The target is a bacterial GlcG-related protein, annotated under adenosylcobalamin biosynthesis: MGIKNIFISFILMSSFAAQAEEFEVLFTSKTLTPEAALMVSKAALDSCRKSGLQVSVAVVDSGGNVQVVIRDKLAGISSPDAAILKAKTSINFRSATTALSEAVNSNSEASGIKQLPGILVLGGGVIIQASGSMVGAVGVAGAPDGKSDEKCALAGVETIQELLEFAD

The starting design is a 92-residue minibinder: SSNLKPISMKKVAKEVEKIEKSKTVEEGIEKFRKLNERIIRNNKNDPILVLIARVLLRKLPKIKKQIEKDREEAEKELQRVARYLKRYAESQ

Here is the predicted structure of the unmutated complex.
């Protein structure tokens, strides 16, 4: 009685991910139109006015370039520059400046962020996102505290958020 | 034509109310298209409103295609875009 040897061929099936990383010299990014930036800035300003607050509002594009600055007639003389810096700071750190302030204050090594030129670690800056991409930021300055400034900035974001979804 | 008057925010809100009460989603889409086309044509001195109208107008072909897949979803999407325009008009 002979023993039959059976060779079993293993077919190794390798799944190739269809995803290959493409090399491109240029990339495309989206940012707010000037009209969208105006809409955001007006809604943020109006929100603060309804709360009895006189502020400045700035909207910057996804690269941190200023698109809109508006100062309410009784807002402090430094508030336009502060609003710009808060918006730019939000772009740079891709976060709300309130969250950045908490991180900086809770970590002594992070306190050096306050020393970077063009950075203002005060609440009132928030990013604007569309489909998971940062398309701009809004900064508000002139309320008694950063949370009050942030509330106005968030009202600006809220006015555009559904419109950004509809445009997708 | 350029001879037509700008539509007021109060009238925009009232026209949206009529659209929300349309008997069919097709009727609502047609009324909403005409409203947004009127805004774009007649309200050129309000670039924010024109921007809104252009975005909402571009949404309508997608809603119309949805009718064939899911009529209830198409109705929900029409109501959502219509309510957005109404809320904007009322906040002005």
């Amino acid at each position: 009685m002979g023993i039959k040897n059976i060779f079993i061929s293993f077919i190794l099936m390798s799944s190739f991910a269809a995803q290959a990383e493409e090399f491109e010299v240029l990339f495309t990014s989206k940012t707010l139109t000037p009209e969208a930036a105006l809409m955001v800035s007006k809604a943020a300003l109006d929100s603060c006015r309804k709360s009895g607050l006189q502020v400045s509002v700035a909207v910057v594009d996804s690269g941190g370039n200023v698109q809109v600055v508006i100062r309410d007639k009784l807002a402090g003389i430094s508030s336009p520059d502060a609003a710009i810096l808060k918006a730019k700071t939000s772009i740079n750190f891709r976060s709300a400046t309130t969250a950045l302030s908490e991180a900086v204050n809770s970590n002594s090594e992070a306190s050096g962020i306050k020393q970077l030129p063009g950075i203002l670690v005060l609440g009132g800056g928030v990013i604007i996102q569309a489909s998971g991409s940062m398309v701009g930021a809004v900064g508000v300055a002139g309320a008694p505290d950063g949370k009050s400034d942030e509330k106005c900035a968030l009202a600006g974001v809220e006015t555009i958020q559904e419109l950004l979804e509809f445009a997708d | 034509s350029s001879n037509l008057k700008p539509i007021s925010m109060k009238k925009v809100a009232k026209e949206v109310e009529k659209i929300e009460k349309s008997k069919t989603v097709e009727e609502g889409i047609e009324k909403f298209r005409k409203l947004n086309e009127r805004i774009i044509r007649n309200n050129k001195n309000d670039p924010i409103l024109v921007l809104i109208a252009r975005v909402l107008l571009r949404k309508l072909p997608k809603i119309k295609k949805q009718i064939e897949k899911d009529r209830e979803e198409a109705e929900k999407e029409l109501q959502r875009v219509a309510r957005y325009l109404k809320r904007y008009a009322e906040s002005q």

The site spans two helical stretches of the target, Glu35 to Lys42 and Thr159 to Ala167, plus the loop residue Asp168. It mixes nonpolar side chains (Leu38, Met39, Leu163, Phe166) with charged ones such as Glu162 and Glu165. The binder meets it mainly with helices 3 and 4.

Every structure and binding effect described here is computed rather than measured. Each variant is made from the best design so far, the parent, and its edits are kept only if it ranks higher.

Q: What does P47I/I52V/K59M/R80H do? The binder's Pro47 grazes target Glu35, Ile52 rests on target Met39 and Leu163, and Lys59 and Arg80 touch target Phe166. Arg80 also forms salt bridges with target Glu162 and Glu165.

A: Computed binding goes down sharply, and the model cannot place the binder reliably. Histidine is shorter than arginine and mostly uncharged, so lost salt bridges may contribute, but the four edits cannot be separated.

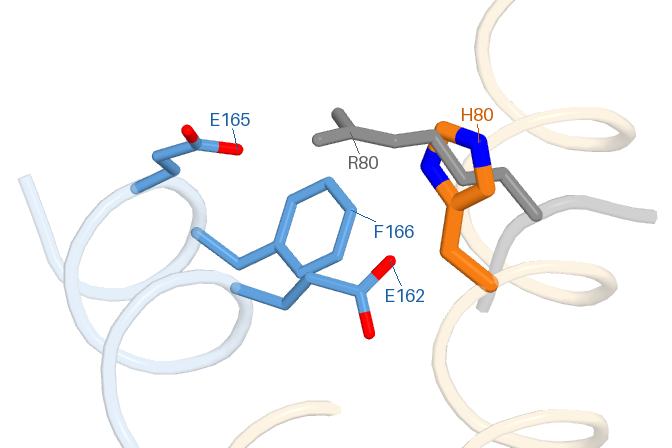
R80H beside target Glu162, Glu165 and Phe166, with the old side chain gray, the new one orange and target residues blue. Only one of the repeated predictions is pictured each time, with dashes for its possible hydrogen bonds; the text goes by what most predictions agree on, which may be fewer bonds.

Q: How about Y84R? On binder helix 4, Tyr84 hydrogen-bonds to the backbone of target Thr159 and lies against target Glu162, Leu163 and Phe166.

A: This variant is far less likely to bind, by the model, and no convincing complex forms. Arginine might seem a good partner for the nearby glutamate, but it probably cannot replace an aromatic ring against nonpolar neighbors.

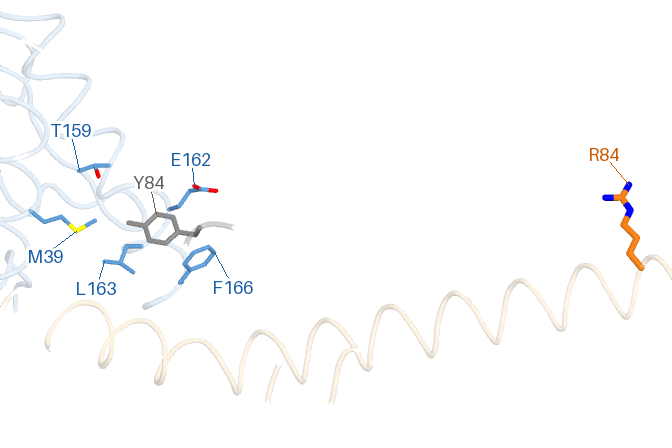
Y84R laid onto the parent's pose, among target Met39, Thr159, Glu162, Leu163 and Phe166.

Q: What if Y84N puts a small, neutral side chain where that tyrosine meets target Thr159, Glu162, Leu163 and Phe166?

A: It comes out far behind in the prediction, with its placement uncertain. Asparagine can form hydrogen bonds, but it likely lacks both the reach and the broad packing surface of tyrosine.

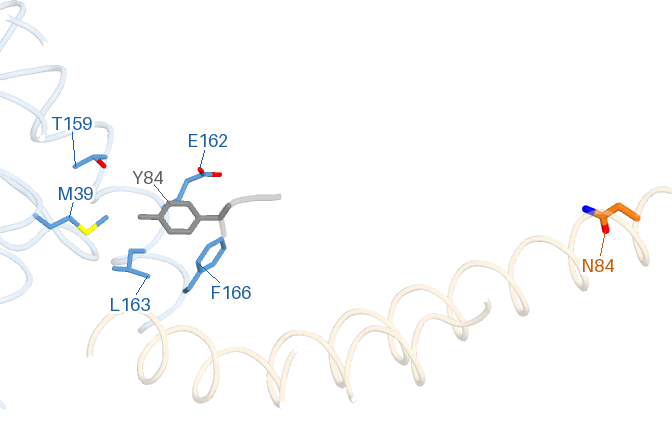
Y84N superimposed on the parent's pose, with target Met39, Thr159, Glu162, Leu163 and Phe166.

Q: Val55, on binder helix 3, nestles against target Leu163, Phe166 and Ala167. What follows from V55M?

A: The edit is predicted to diminish binding greatly, leaving no dependable pose. Methionine is also nonpolar, which points to shape: its longer chain may not fit a space that suits valine.

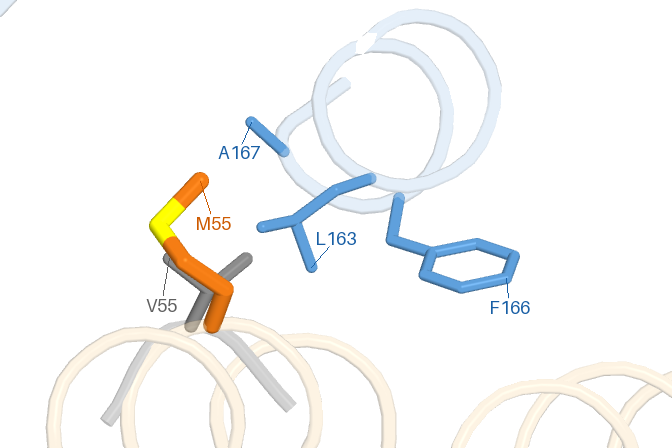
V55M next to target Leu163, Phe166 and Ala167.

Q: How does V55K/R80V/Y88M/Q92D fare? Besides changing Val55 at that nonpolar patch and the salt-bridging Arg80, it replaces binder Tyr88, which touches target Met39, and binder Gln92, which hydrogen-bonds to target Lys42.

A: The modelled interface deteriorates severely, and no new contacts can be trusted. Burying a charge at position 55 and removing the salt bridges are both plausible causes, though neither is tested alone.

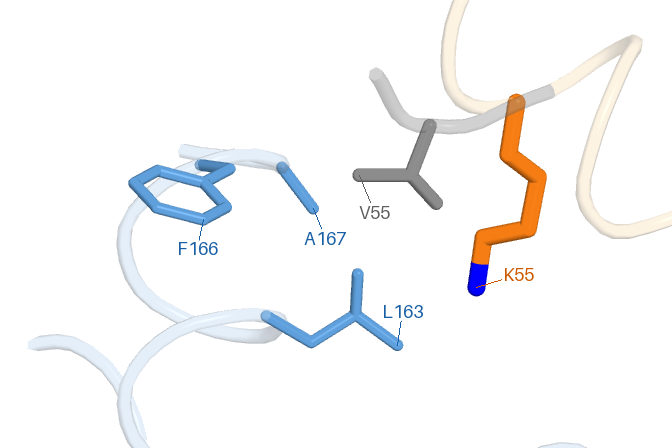
V55K overlaid on the parent's pose, near target Leu163, Phe166 and Ala167.

Q: And V55L, which adds just one carbon where binder Val55 meets target Leu163, Phe166 and Ala167?

A: Computed binding drops steeply, and the binder finds no clear seat. Leucine is longer than valine and branches farther from the backbone. Together with V55M, this suggests a tight limit on size or shape.

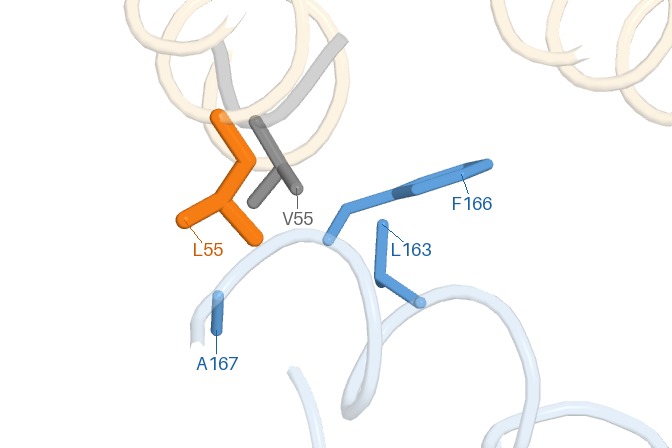
V55L with target Leu163, Phe166 and Ala167.

Q: Binder Ile52, a helical turn from Val55, contacts target Met39 and Leu163. What does I52M change?

A: The prediction is about level, so the parent stays. Met52 touches the same two residues, apparently because a flexible nonpolar chain can cover much the same surface as isoleucine.

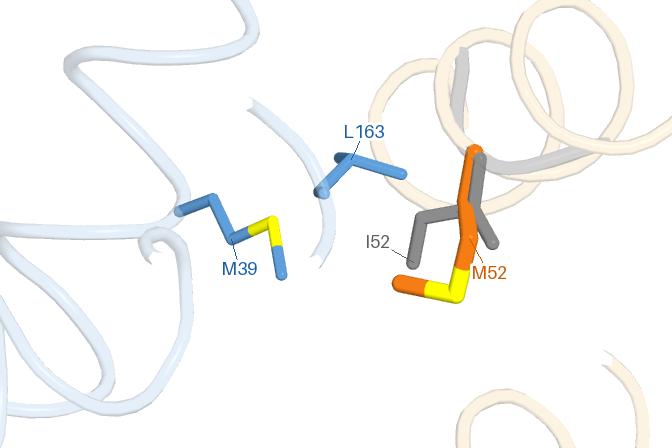
I52M against target Met39 and Leu163.

Q: What comes of E77L, given that Glu77 on binder helix 4 has no steady contact with the target?

A: The variant comes out ahead in the prediction and becomes the parent. Leu77 makes no steady contact either, so contacts do not explain the gain. Removing a negative charge from a binder facing an acidic stretch is one possibility.

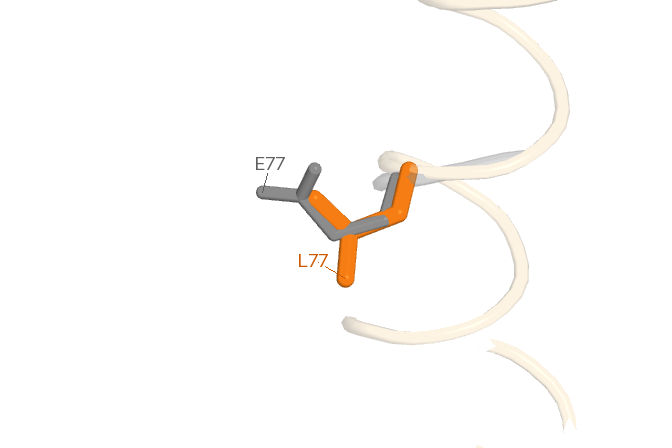
E77L, with no target residue close enough to draw.

Q: Ile48, early in binder helix 3, leans on target Leu38 and Met39. Where does I48Y lead?

A: Computed binding goes down. Tyr48 keeps target Leu38 but trades Met39 for Glu35. The bulkier ring may fit the nonpolar patch less well than isoleucine does.

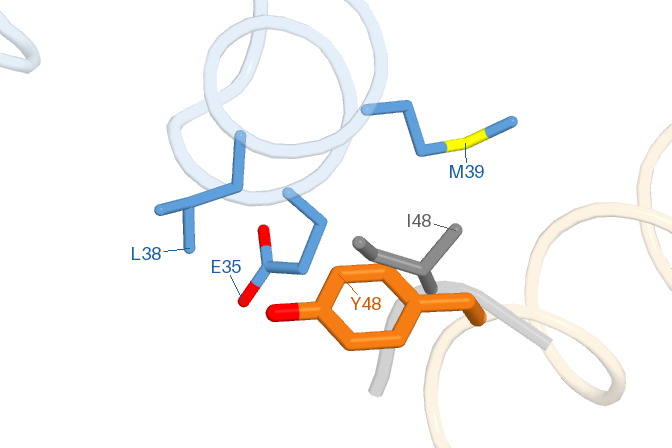
I48Y alongside target Glu35, Leu38 and Met39.

Q: Does reversing a charge with R83D matter? Arg83, on binder helix 4, has no lasting target contact.

A: Predicted binding is essentially unchanged, and the edit is not kept. Asp83 also stays clear of the target, which may be why it is tolerated right beside binder Tyr84.

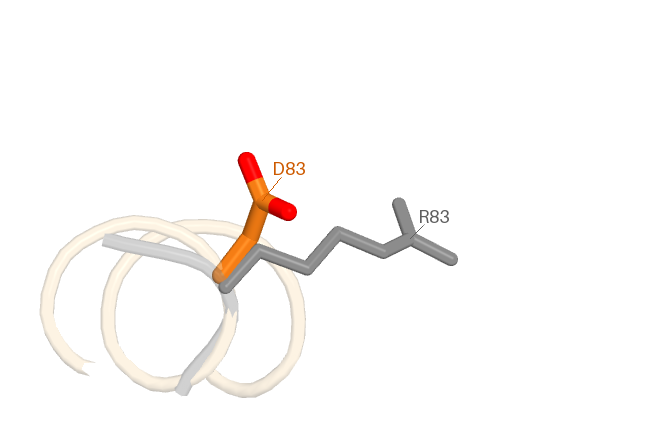
R83D, with no target residue within drawing range.

Q: What happens with L56R/K59H/V81T/Y84N? All four original binder residues touch target Phe166, and Tyr84 also engages target Thr159, Glu162 and Leu163.

A: By the model, this variant is much less likely to bind, and its position is unresolved. Polar replacements probably make poor surroundings for a phenylalanine ring. However, Y84N alone already causes a large loss, so the cost of the others is unknown.

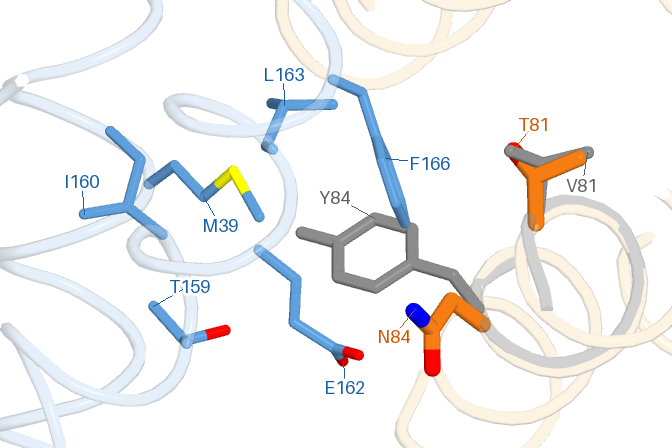
Y84N and V81T laid onto the parent's pose, with target Met39, Thr159, Ile160, Glu162, Leu163 and Phe166.

Q: What does I52K do where binder Ile52 spans target Met39 and Leu163?

A: It is predicted to diminish binding severely, and no credible pose emerges. Since methionine is tolerated here and is similarly long and flexible, the likely problem is lysine's charge between two nonpolar side chains.

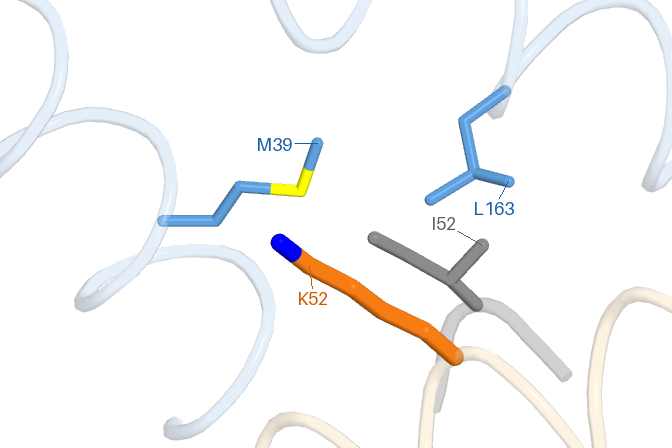
I52K superimposed on the parent's pose, by target Met39 and Leu163.

Q: Lys65, on binder helix 3, does not consistently touch the target. What is the effect of K65A?

A: Computed binding holds about steady, and the parent is retained. Ala65 makes no regular contact either, suggesting that the long lysine contributes little to this interface.

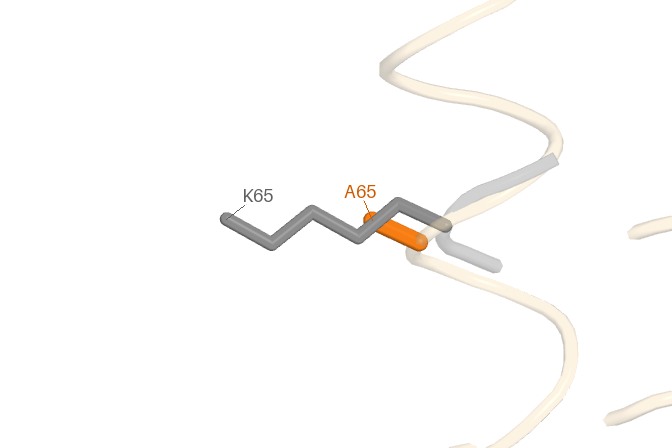
K65A, with no target residue near enough to show.

Q: How does V81M play out? Val81, on binder helix 4, sits against target Phe166.

A: The modelled interface improves, and V81M joins E77L in the parent. Met81 still touches target Phe166, binder Leu77 now reaches that ring too, and binder Lys59 gains a hydrogen bond to the backbone of target Asp168. The longer chain may complete the packing around the ring. The same substitution is very costly at position 55, so the local space seems to matter.

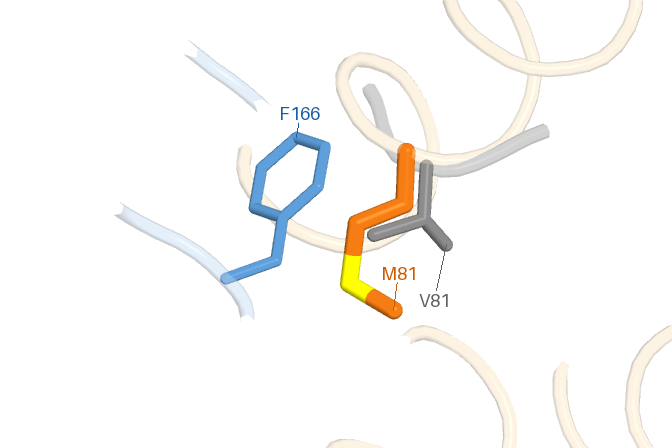
V81M beside target Phe166.

Q: What about I48V/L51P/I52T/L56M, all on binder helix 3? Ile48 touches target Leu38 and Met39, Leu51 meets target Glu35 and Ala36, Ile52 spans target Met39 and Leu163, and Leu56 contacts target Phe166.

A: The variant falls far behind in the prediction. Met56 keeps its contact, but Val48 retains only target Met39, Pro51 only target Glu35, and Thr52 merely brushes its partners. Smaller side chains probably loosen the packing, and proline may disturb the helix, though no single edit can be blamed.

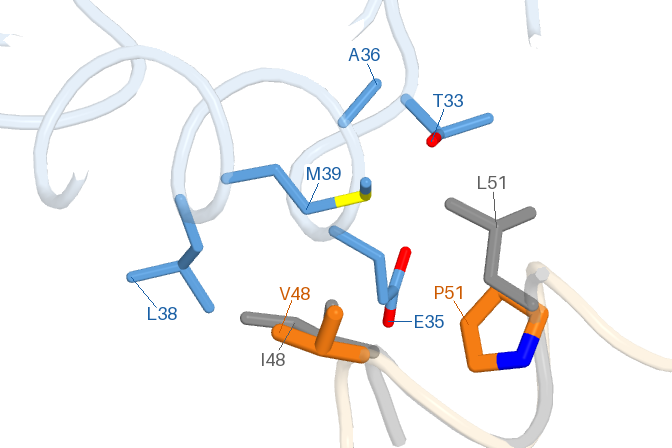
I48V and L51P near target Thr33, Glu35, Ala36, Leu38 and Met39.

Q: What results from I48S/I52A/K59E/R80K? The two binder isoleucines cover target Leu38, Met39 and Leu163 between them. Binder Lys59 contacts target Phe166 and Asp168, while binder Arg80 engages target Glu162, Glu165 and Phe166.

A: The modelled interface deteriorates badly, and the binder shifts. Ser48 now meets target Lys42, Ala52 only skims target Met39, Glu59 touches target Ala167, and Lys80 keeps target Phe166 without the salt bridges. Binder Leu51, Leu56 and Lys62 find new partners, while Val55 loses target Phe166 and Ala167. Reduced nonpolar bulk and altered charges may together unseat the binder.

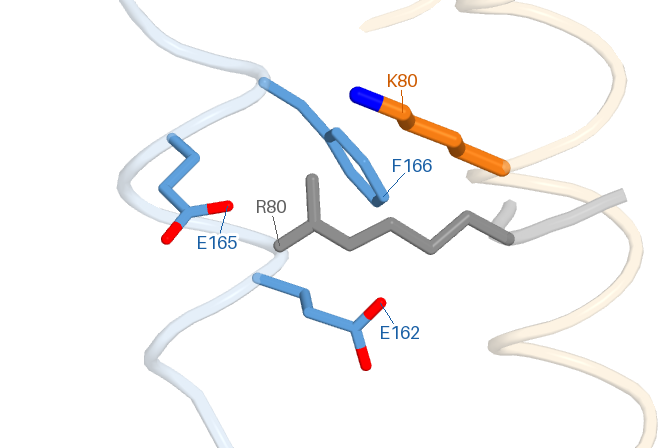
R80K with target Glu162, Glu165 and Phe166.

Q: Where does R41D/K44P/R54S/A82M land? In the binder, Arg41 lies on helix 2, Lys44 in a loop, Arg54 on helix 3 and Ala82 on helix 4, none in steady contact with the target.

A: The combination is predicted to boost binding and is carried forward. The new residues make no steady target contacts either. Elsewhere, binder Leu51 gains target Leu163 and binder Gln92 regains its hydrogen bond to target Lys42. Binder Lys59 loses its bond to target Asp168, and binder Arg87 its salt bridge with target Glu162. The benefit seems indirect, perhaps from a stiffer loop or altered internal packing, and cannot be assigned to one edit.

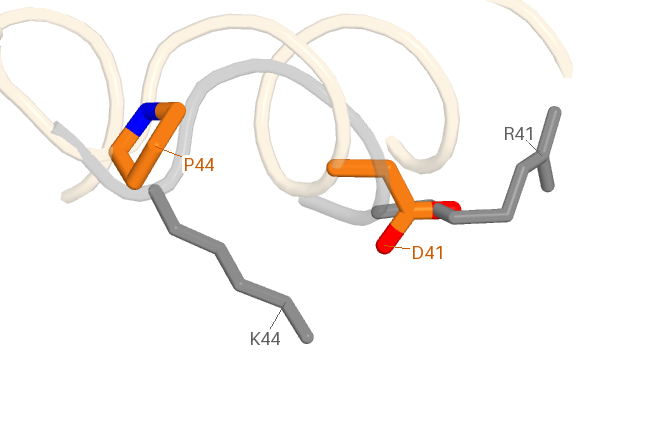
R41D and K44P, with no target residue close enough to appear.

That variant is the best overall. It carries R41D/K44P/R54S/E77L/V81M/A82M, has a confidently modelled interface, and comes out far ahead of the starting design in the prediction.

Its sequence is: SSNLKPISMKKVAKEVEKIEKSKTVEEGIEKFRKLNERIIDNNPNDPILVLIASVLLRKLPKIKKQIEKDREEAEKLLQRMMRYLKRYAESQ

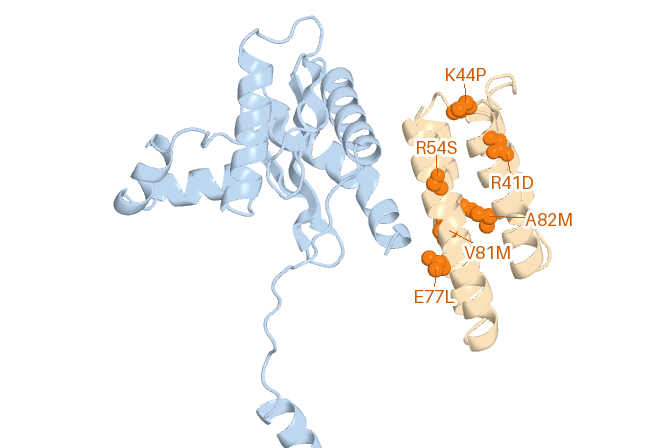
The whole final complex, with the target pale blue, the binder pale orange and side chains that differ from the start as orange spheres.

For this target, the predictions favor close nonpolar packing over its Met39, Leu163 and Phe166. On binder helix 3, that means isoleucine over tyrosine at 48, isoleucine or methionine at 52, and compact valine at 55, with Leu51 and Leu56 alongside. On helix 4, they favor Tyr84, which combines ring packing with a hydrogen bond to the target backbone, plus Leu77 and Met81 against target Phe166.

The best model also keeps binder Arg80 paired with target Glu162 and Glu165, binder Tyr88 on target Met39, and binder Gln92 bonded to target Lys42, although none is tested alone. Positions outside the interface can help as well. The predictions argue against lysine at 52, longer side chains at 55, arginine or asparagine at 84, and shrinking several of helix 3's nonpolar contacts at once.